Target, prefoldin subunit alpha from an unclassified Cenarchaeum: MSEEGAKLQYEKMQLERILVDVRKQELDVRTYITGAHSTIRAITAIKNGESSSSMISLGAGVMVKANIQTDSTLLMFVGGETAIEMSIDTATSYLETQISEKNATLNNIVAFQKNATDRLNFVNDSLNKLIESEGHSSGN

Starting binder, an antibody Fv with a heavy chain (H:) and a light chain (L:): VH: QVQLQESGPGLVKPSQTLSLTCTVSGYSSDFIIYWNWIRQHPGKGLEWIGYILLDGTTSYNPSLKSRVTISRDTSKNQFSLKLSSVTAADTAVYYCARMDVFDSYWGQGTLVTVSS VL: DVVMTQSPLSLPVTLGQPASISCRSSQSIENDEGLSSLEWFQQRPGQSPRLLIYGASNRASGVPDRFSGSGSGTDFTLKISRVEAEDVGVYYCYQSDIFPPTFGQGTKLEIK

Prefoldin is a chaperone that hands unfolded proteins on to a chaperonin. The site lay on two helical stretches of this subunit, one from A6 to Q25 and the other from T105 to R119. It mixed apolar side chains (L15, I18, V22, I109, F112) with charged ones (K7, E11, R17, D21, R119), and Y10 added an aromatic ring.

Binder residues carry a chain prefix and are counted straight along each chain; target residues have none. The structures and the binding verdicts here were all computed, and none was measured. Each variant was built on the best design so far and replaced it only if predicted to bind better. The starting design had no reliably placed binding pose, so its contacts could not be read.

## Variant 1: H:I33, H:F102 and L:G55

Three mutations came together: I to W at position H:33 (CDR-H1), F to Y at H:102 (CDR-H3) and G to P at L:55 (CDR-L2). What the old residues touched was uncertain. Set against the best design so far, the variant was predicted to be a weaker binder, so the start was kept. The new pose was no clearer, and the three effects could not be separated.

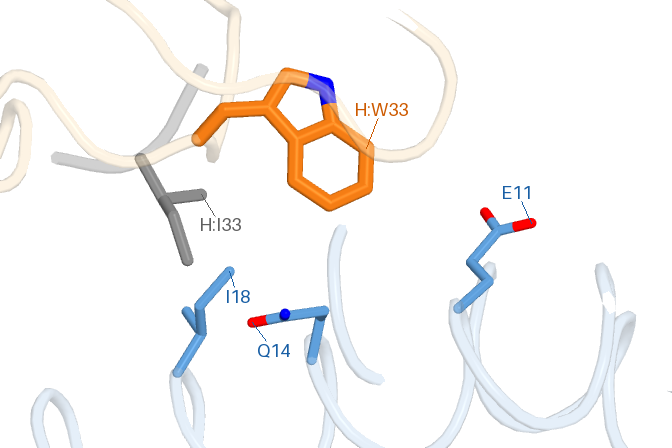
Close-up of I to W at H:33, old side chain gray and new one orange, with target residues E11, Q14 and I18 in blue; the old binder is laid onto the new pose. Each close-up shows one of several predicted models, with close polar atoms joined by dashes; the description keeps to bonds found in a majority of the models.

## Variant 2: H:L54

The mutation was L to H at position H:54, in CDR-H2, where the leucine had no dependable contact to describe. The predicted affinity flag was down, and the start stayed in place. The swap exchanged an apolar side chain for a polar one, but without a trusted pose the contacts did not explain the loss.

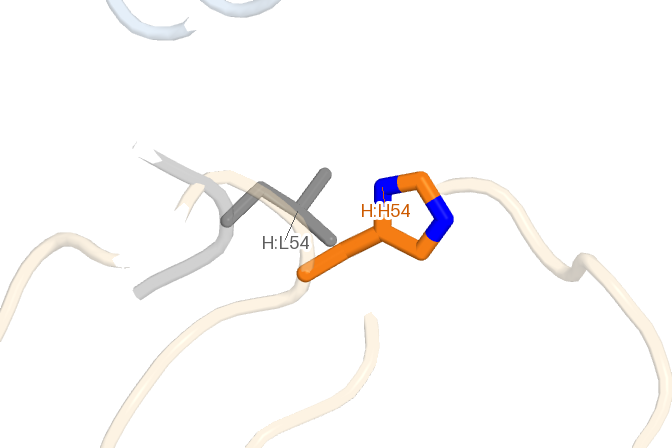
Close-up of L to H at H:54, with the old binder laid onto the new pose and no target residue close enough to be drawn.

## Variant 3: L:L35

Here L became V at position L:35, in CDR-L1. The leucine's contacts were again unresolved. When the mutation was introduced into the best design so far, predicted binding was weakened, and the leucine was retained. Valine is apolar too but shorter, so lost reach was a possible reason, though no reliable contact confirmed it.

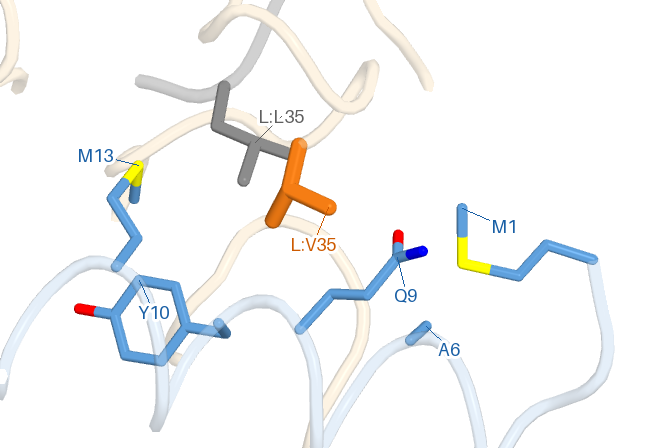
Close-up of L to V at L:35, with target residues M1, A6, Q9, Y10 and M13.

## Variant 4: H:I32, L:S36 and L:Y54

This variant combined I to L at position H:32 (CDR-H1), S to W at L:36 (CDR-L1) and Y to D at L:54, a framework residue beside CDR-L2. None of the old residues had a settled partner on the target. The combined effect on predicted affinity was detrimental, and all three mutations were dropped. Nothing in the uncertain pose showed which one mattered.

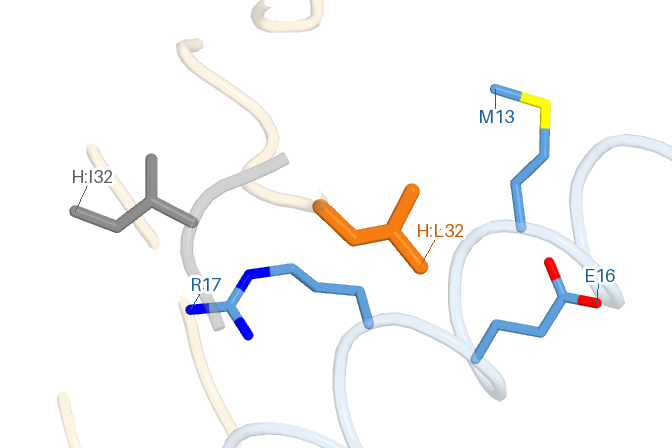
Close-up of I to L at H:32, with target residues M13, E16 and R17 and the old binder laid onto the new pose.

## Variant 5: L:S36

Position L:36 was changed alone, from S to R. The serine's surroundings were still unclear. Scored against the best design so far, the variant's predicted binding was judged worse, and serine stayed. Arginine is much larger and carries a positive charge; either property could have been unwelcome, but the model offered no firm contact to decide between them.

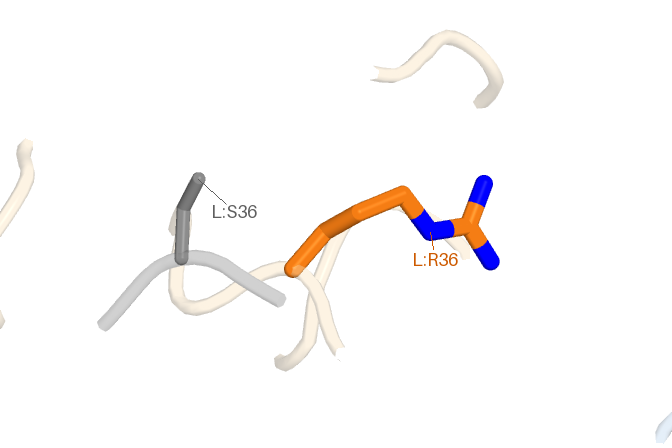
Close-up of S to R at L:36, with no target residue close enough to be drawn.

## Variant 6: H:D55, L:L35 and L:S37

The mutations were D to R at position H:55 (CDR-H2), L to T at L:35 and S to G at L:37 (both CDR-L1). No contact of the old residues could be trusted. This variant was predicted to be a weaker binder than the best design so far, which was left unchanged. With three changes and no clear pose, the loss could not be assigned.

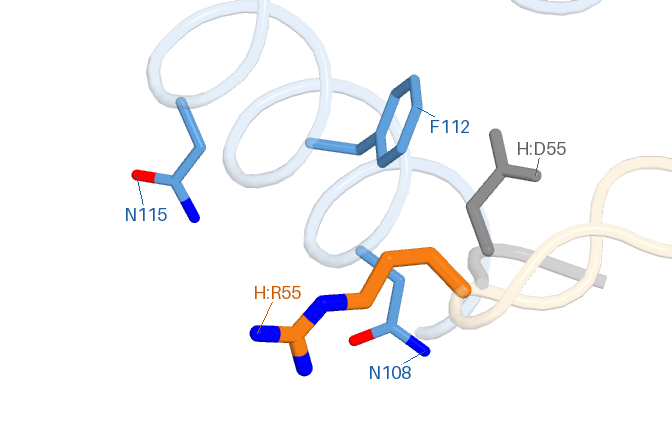
Close-up of D to R at H:55, with target residues N108, F112 and N115 and the old binder laid onto the new pose.

## Variant 7: H:D30, L:S36 and L:Y54

D to L at position H:30 (CDR-H1) was joined by S to L at L:36 and Y to N at L:54. The old residues' contacts remained unknown. The predicted affinity flag was down for the set, and none of it was carried forward. The contacts gave no explanation.

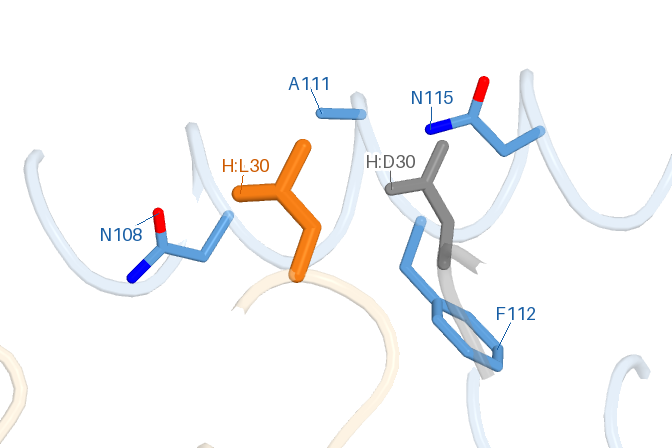
Close-up of D to L at H:30, with target residues N108, A111, F112 and N115 and the old binder laid onto the new pose.

## Variant 8: H:D55

D became V at position H:55, in CDR-H2, as a single mutation. The aspartate had no readable contact. When valine was introduced, predicted binding was improved by a wide margin, and this variant became the best design so far. A usable pose now appeared, with H:V55 against I109 and F112. The likely reason is that an apolar side chain suits these apolar neighbors better than a charged one.

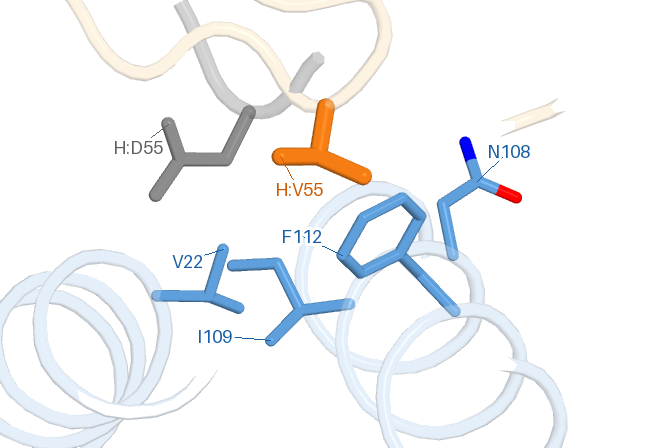
Close-up of D to V at H:55, with target residues V22, N108, I109 and F112 and the old binder laid onto the new pose.

## Variant 9: H:I32

The mutation was I to V at position H:32. In the best design so far, this isoleucine nestled against L15 and I18. The effect on predicted affinity was detrimental, so isoleucine was kept. Valine still met L15 but no longer I18, probably because it is smaller. New hydrogen bonds from H:Y51 to D21 and from the backbone of L:S96 to R17 evidently did not make up the difference.

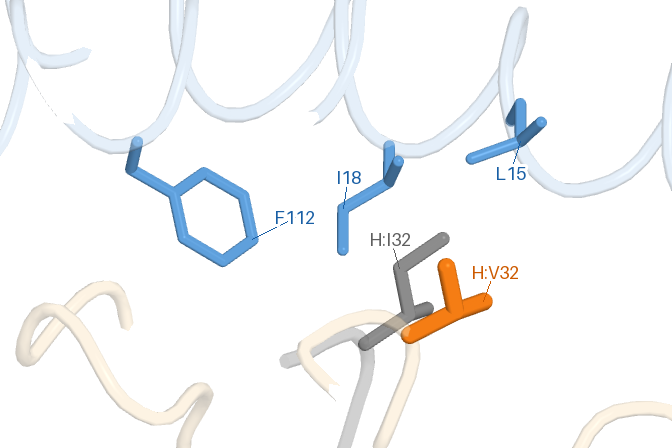
Close-up of I to V at H:32, with target residues L15, I18 and F112.

## Variant 10: L:Y54

Y was changed to I at position L:54, where the tyrosine lay against Y10. Scored against the best design so far, predicted binding was judged worse, and tyrosine stayed. Isoleucine still reached Y10, and H:F102 now touched it as well, but H:V55 lost I109. The missing aromatic ring at L:54 may have been the cost.

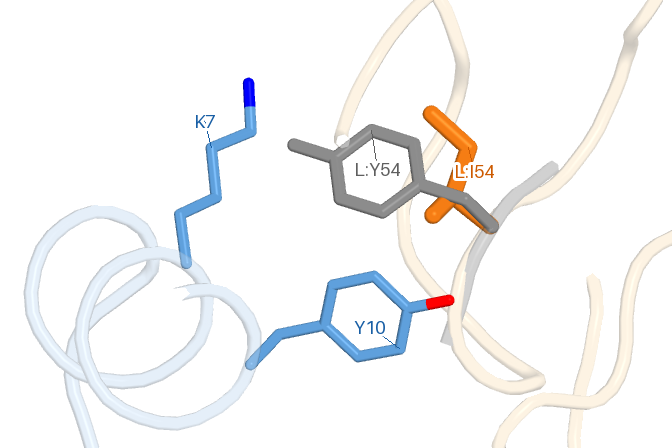
Close-up of Y to I at L:54, with target residues K7 and Y10.

## Variant 11: L:S36

At position L:36, S became A. The serine only grazed Y10 and M13. The variant was predicted to be an equivalent binder, and the best design so far kept its serine. Alanine made the same faint contacts, which suggests that the serine hydroxyl did little here.

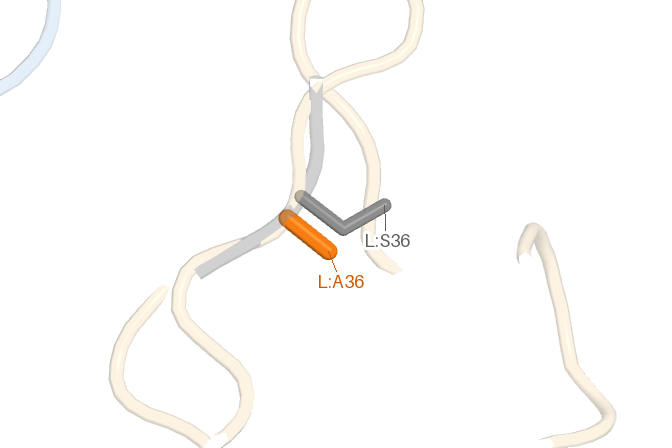
Close-up of S to A at L:36, with no target residue close enough to be drawn.

## Variant 12: H:F102

F was replaced by L at position H:102, in CDR-H3. The phenylalanine sat against K7 and E11. The predicted affinity flag was sharply down, and phenylalanine was retained. Leucine had only slight contact with Y10 and E11; elsewhere H:F31 lost N115 and L:S37 lost its hydrogen bond to Q14. The loss of a large aromatic ring probably contributed, and new contacts from H:I32 to F112 and L:N58 to K7 did not compensate.

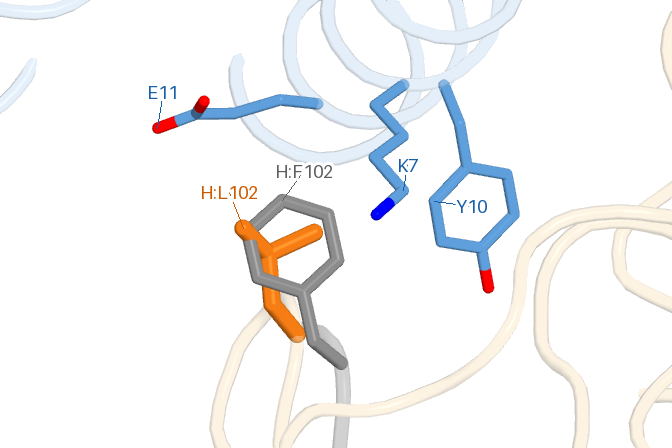
Close-up of F to L at H:102, with target residues K7, Y10 and E11.

## Variant 13: L:S37

The mutation was S to T at position L:37, where serine hydrogen-bonded to Q14 and R17. When threonine was introduced, predicted binding was weakened, and serine was kept. Threonine held on to R17 and gained contact with Y10 and M13, but the bond to Q14 was gone, a likely source of the loss.

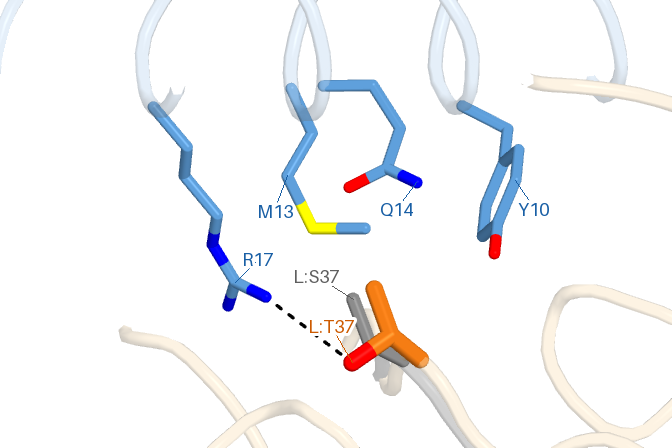
Close-up of S to T at L:37, with target residues Y10, M13, Q14 and R17.

## Variant 14: H:V101

V became T at position H:101, in CDR-H3. The valine lay against Y10, E11 and Q14. No effect on predicted affinity was expected, and the best design so far kept valine. Threonine is similar in size and touched the same three residues, which fits the flat result.

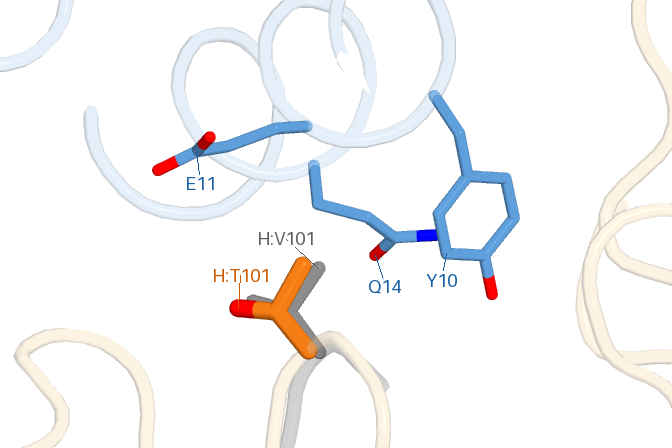
Close-up of V to T at H:101, with target residues Y10, E11 and Q14.

## Variant 15: H:Y34, H:G56 and L:S36

Y to T at position H:34, G to R at H:56 and S to T at L:36 were made together. The old residues had only marginal contacts: with I18, with Q25, and with Y10 and M13, respectively. Scored against the best design so far, predicted binding was judged worse, and all three were dropped. H:R56 found no stable partner, while H:Y51, H:V55 and H:T57 gained contacts with D21, N108 and I109. The contacts therefore did not explain the loss.

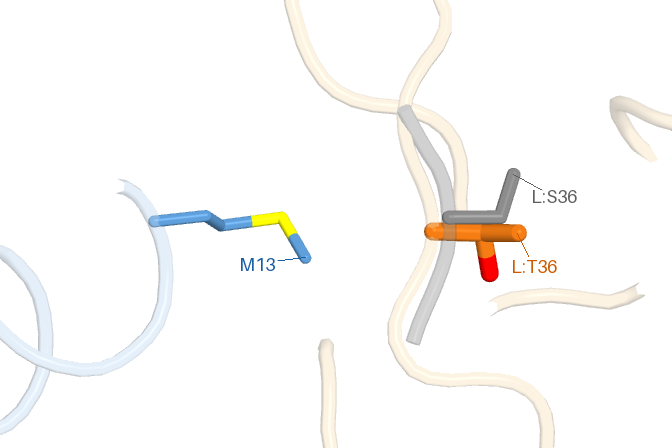
Close-up of S to T at L:36, with target residue M13.

## Variant 16: H:F31, H:S59 and L:D97

This set held F to I at position H:31, S to H at H:59 and D to S at L:97. The phenylalanine spanned L15, F112, N115, A116 and R119; H:S59 had no steady contact; L:D97 formed a salt bridge with R17. The variant was predicted to be a stronger binder than the best design so far, and all three mutations were carried forward. H:I31 kept F112, A116 and R119, H:H59 gained a hydrogen bond to D21, and the salt bridge was lost. The new polar contact with D21 may have helped, but the three effects were never separated.

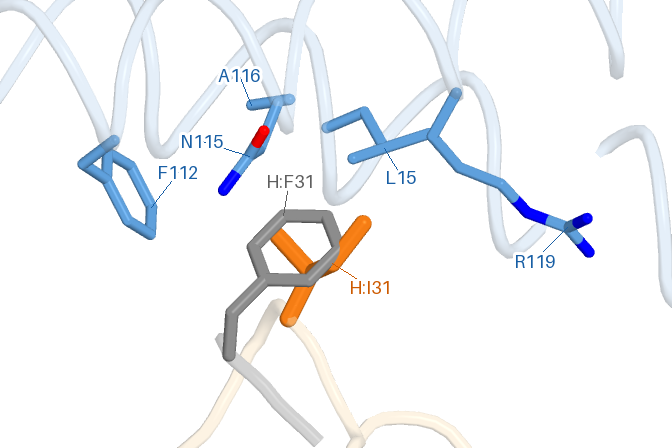
Close-up of F to I at H:31, with target residues L15, F112, N115, A116 and R119.

## The final design

The last variant was the overall best, predicted to bind far better than the start, with a moderately confident interface. It carried V at H:55, I at H:31, H at H:59 and S at L:97.

Final binder, H: and L: chains: VH: QVQLQESGPGLVKPSQTLSLTCTVSGYSSDIIIYWNWIRQHPGKGLEWIGYILLVGTTHYNPSLKSRVTISRDTSKNQFSLKLSSVTAADTAVYYCARMDVFDSYWGQGTLVTVSS VL: DVVMTQSPLSLPVTLGQPASISCRSSQSIENDEGLSSLEWFQQRPGQSPRLLIYGASNRASGVPDRFSGSGSGTDFTLKISRVEAEDVGVYYCYQSSIFPPTFGQGTKLEIK

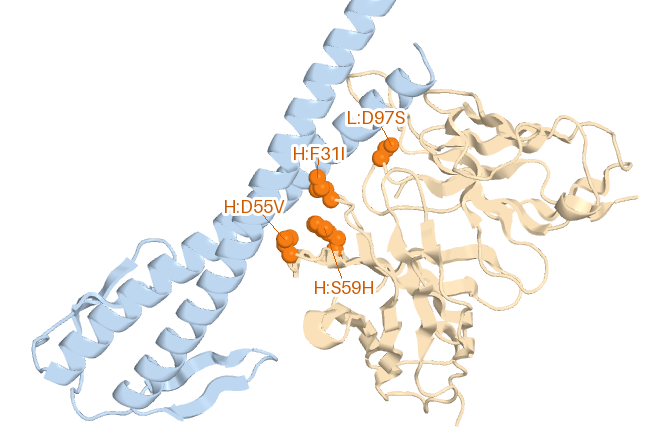
The whole final complex, target pale blue and binder pale orange, with the side chains that differ from the start as orange spheres.

## What this target wants from a binder

The predictions favored an apolar side chain at H:55, facing I109 and F112. Valine gave the clearest gain; aspartate was much poorer, and arginine failed, though only in company. Isoleucine at H:32 was favored over the smaller valine, beside L15 and I18; leucine there was tried only in a losing set.

Around Y10, K7 and E11, aromatic side chains were favored. H:F102 should not become leucine, and tyrosine there remains unresolved. L:Y54 was preferred to isoleucine, while aspartate and asparagine appeared only in losing sets. H:V101 accepted threonine.

L:S37 was best left as serine, a small polar residue that bonded to Q14 and R17. L:S36 tolerated alanine, but arginine was unfavorable. L:L35 was preferred to valine and touched Q9 and M13 in the final model.

Histidine at H:59, near D21, is promising but unproven alone, as are isoleucine at H:31 and the loss of the L:D97 salt bridge. The main things to avoid are a charge at H:55 and trimming the side chains that fill the apolar and aromatic contacts.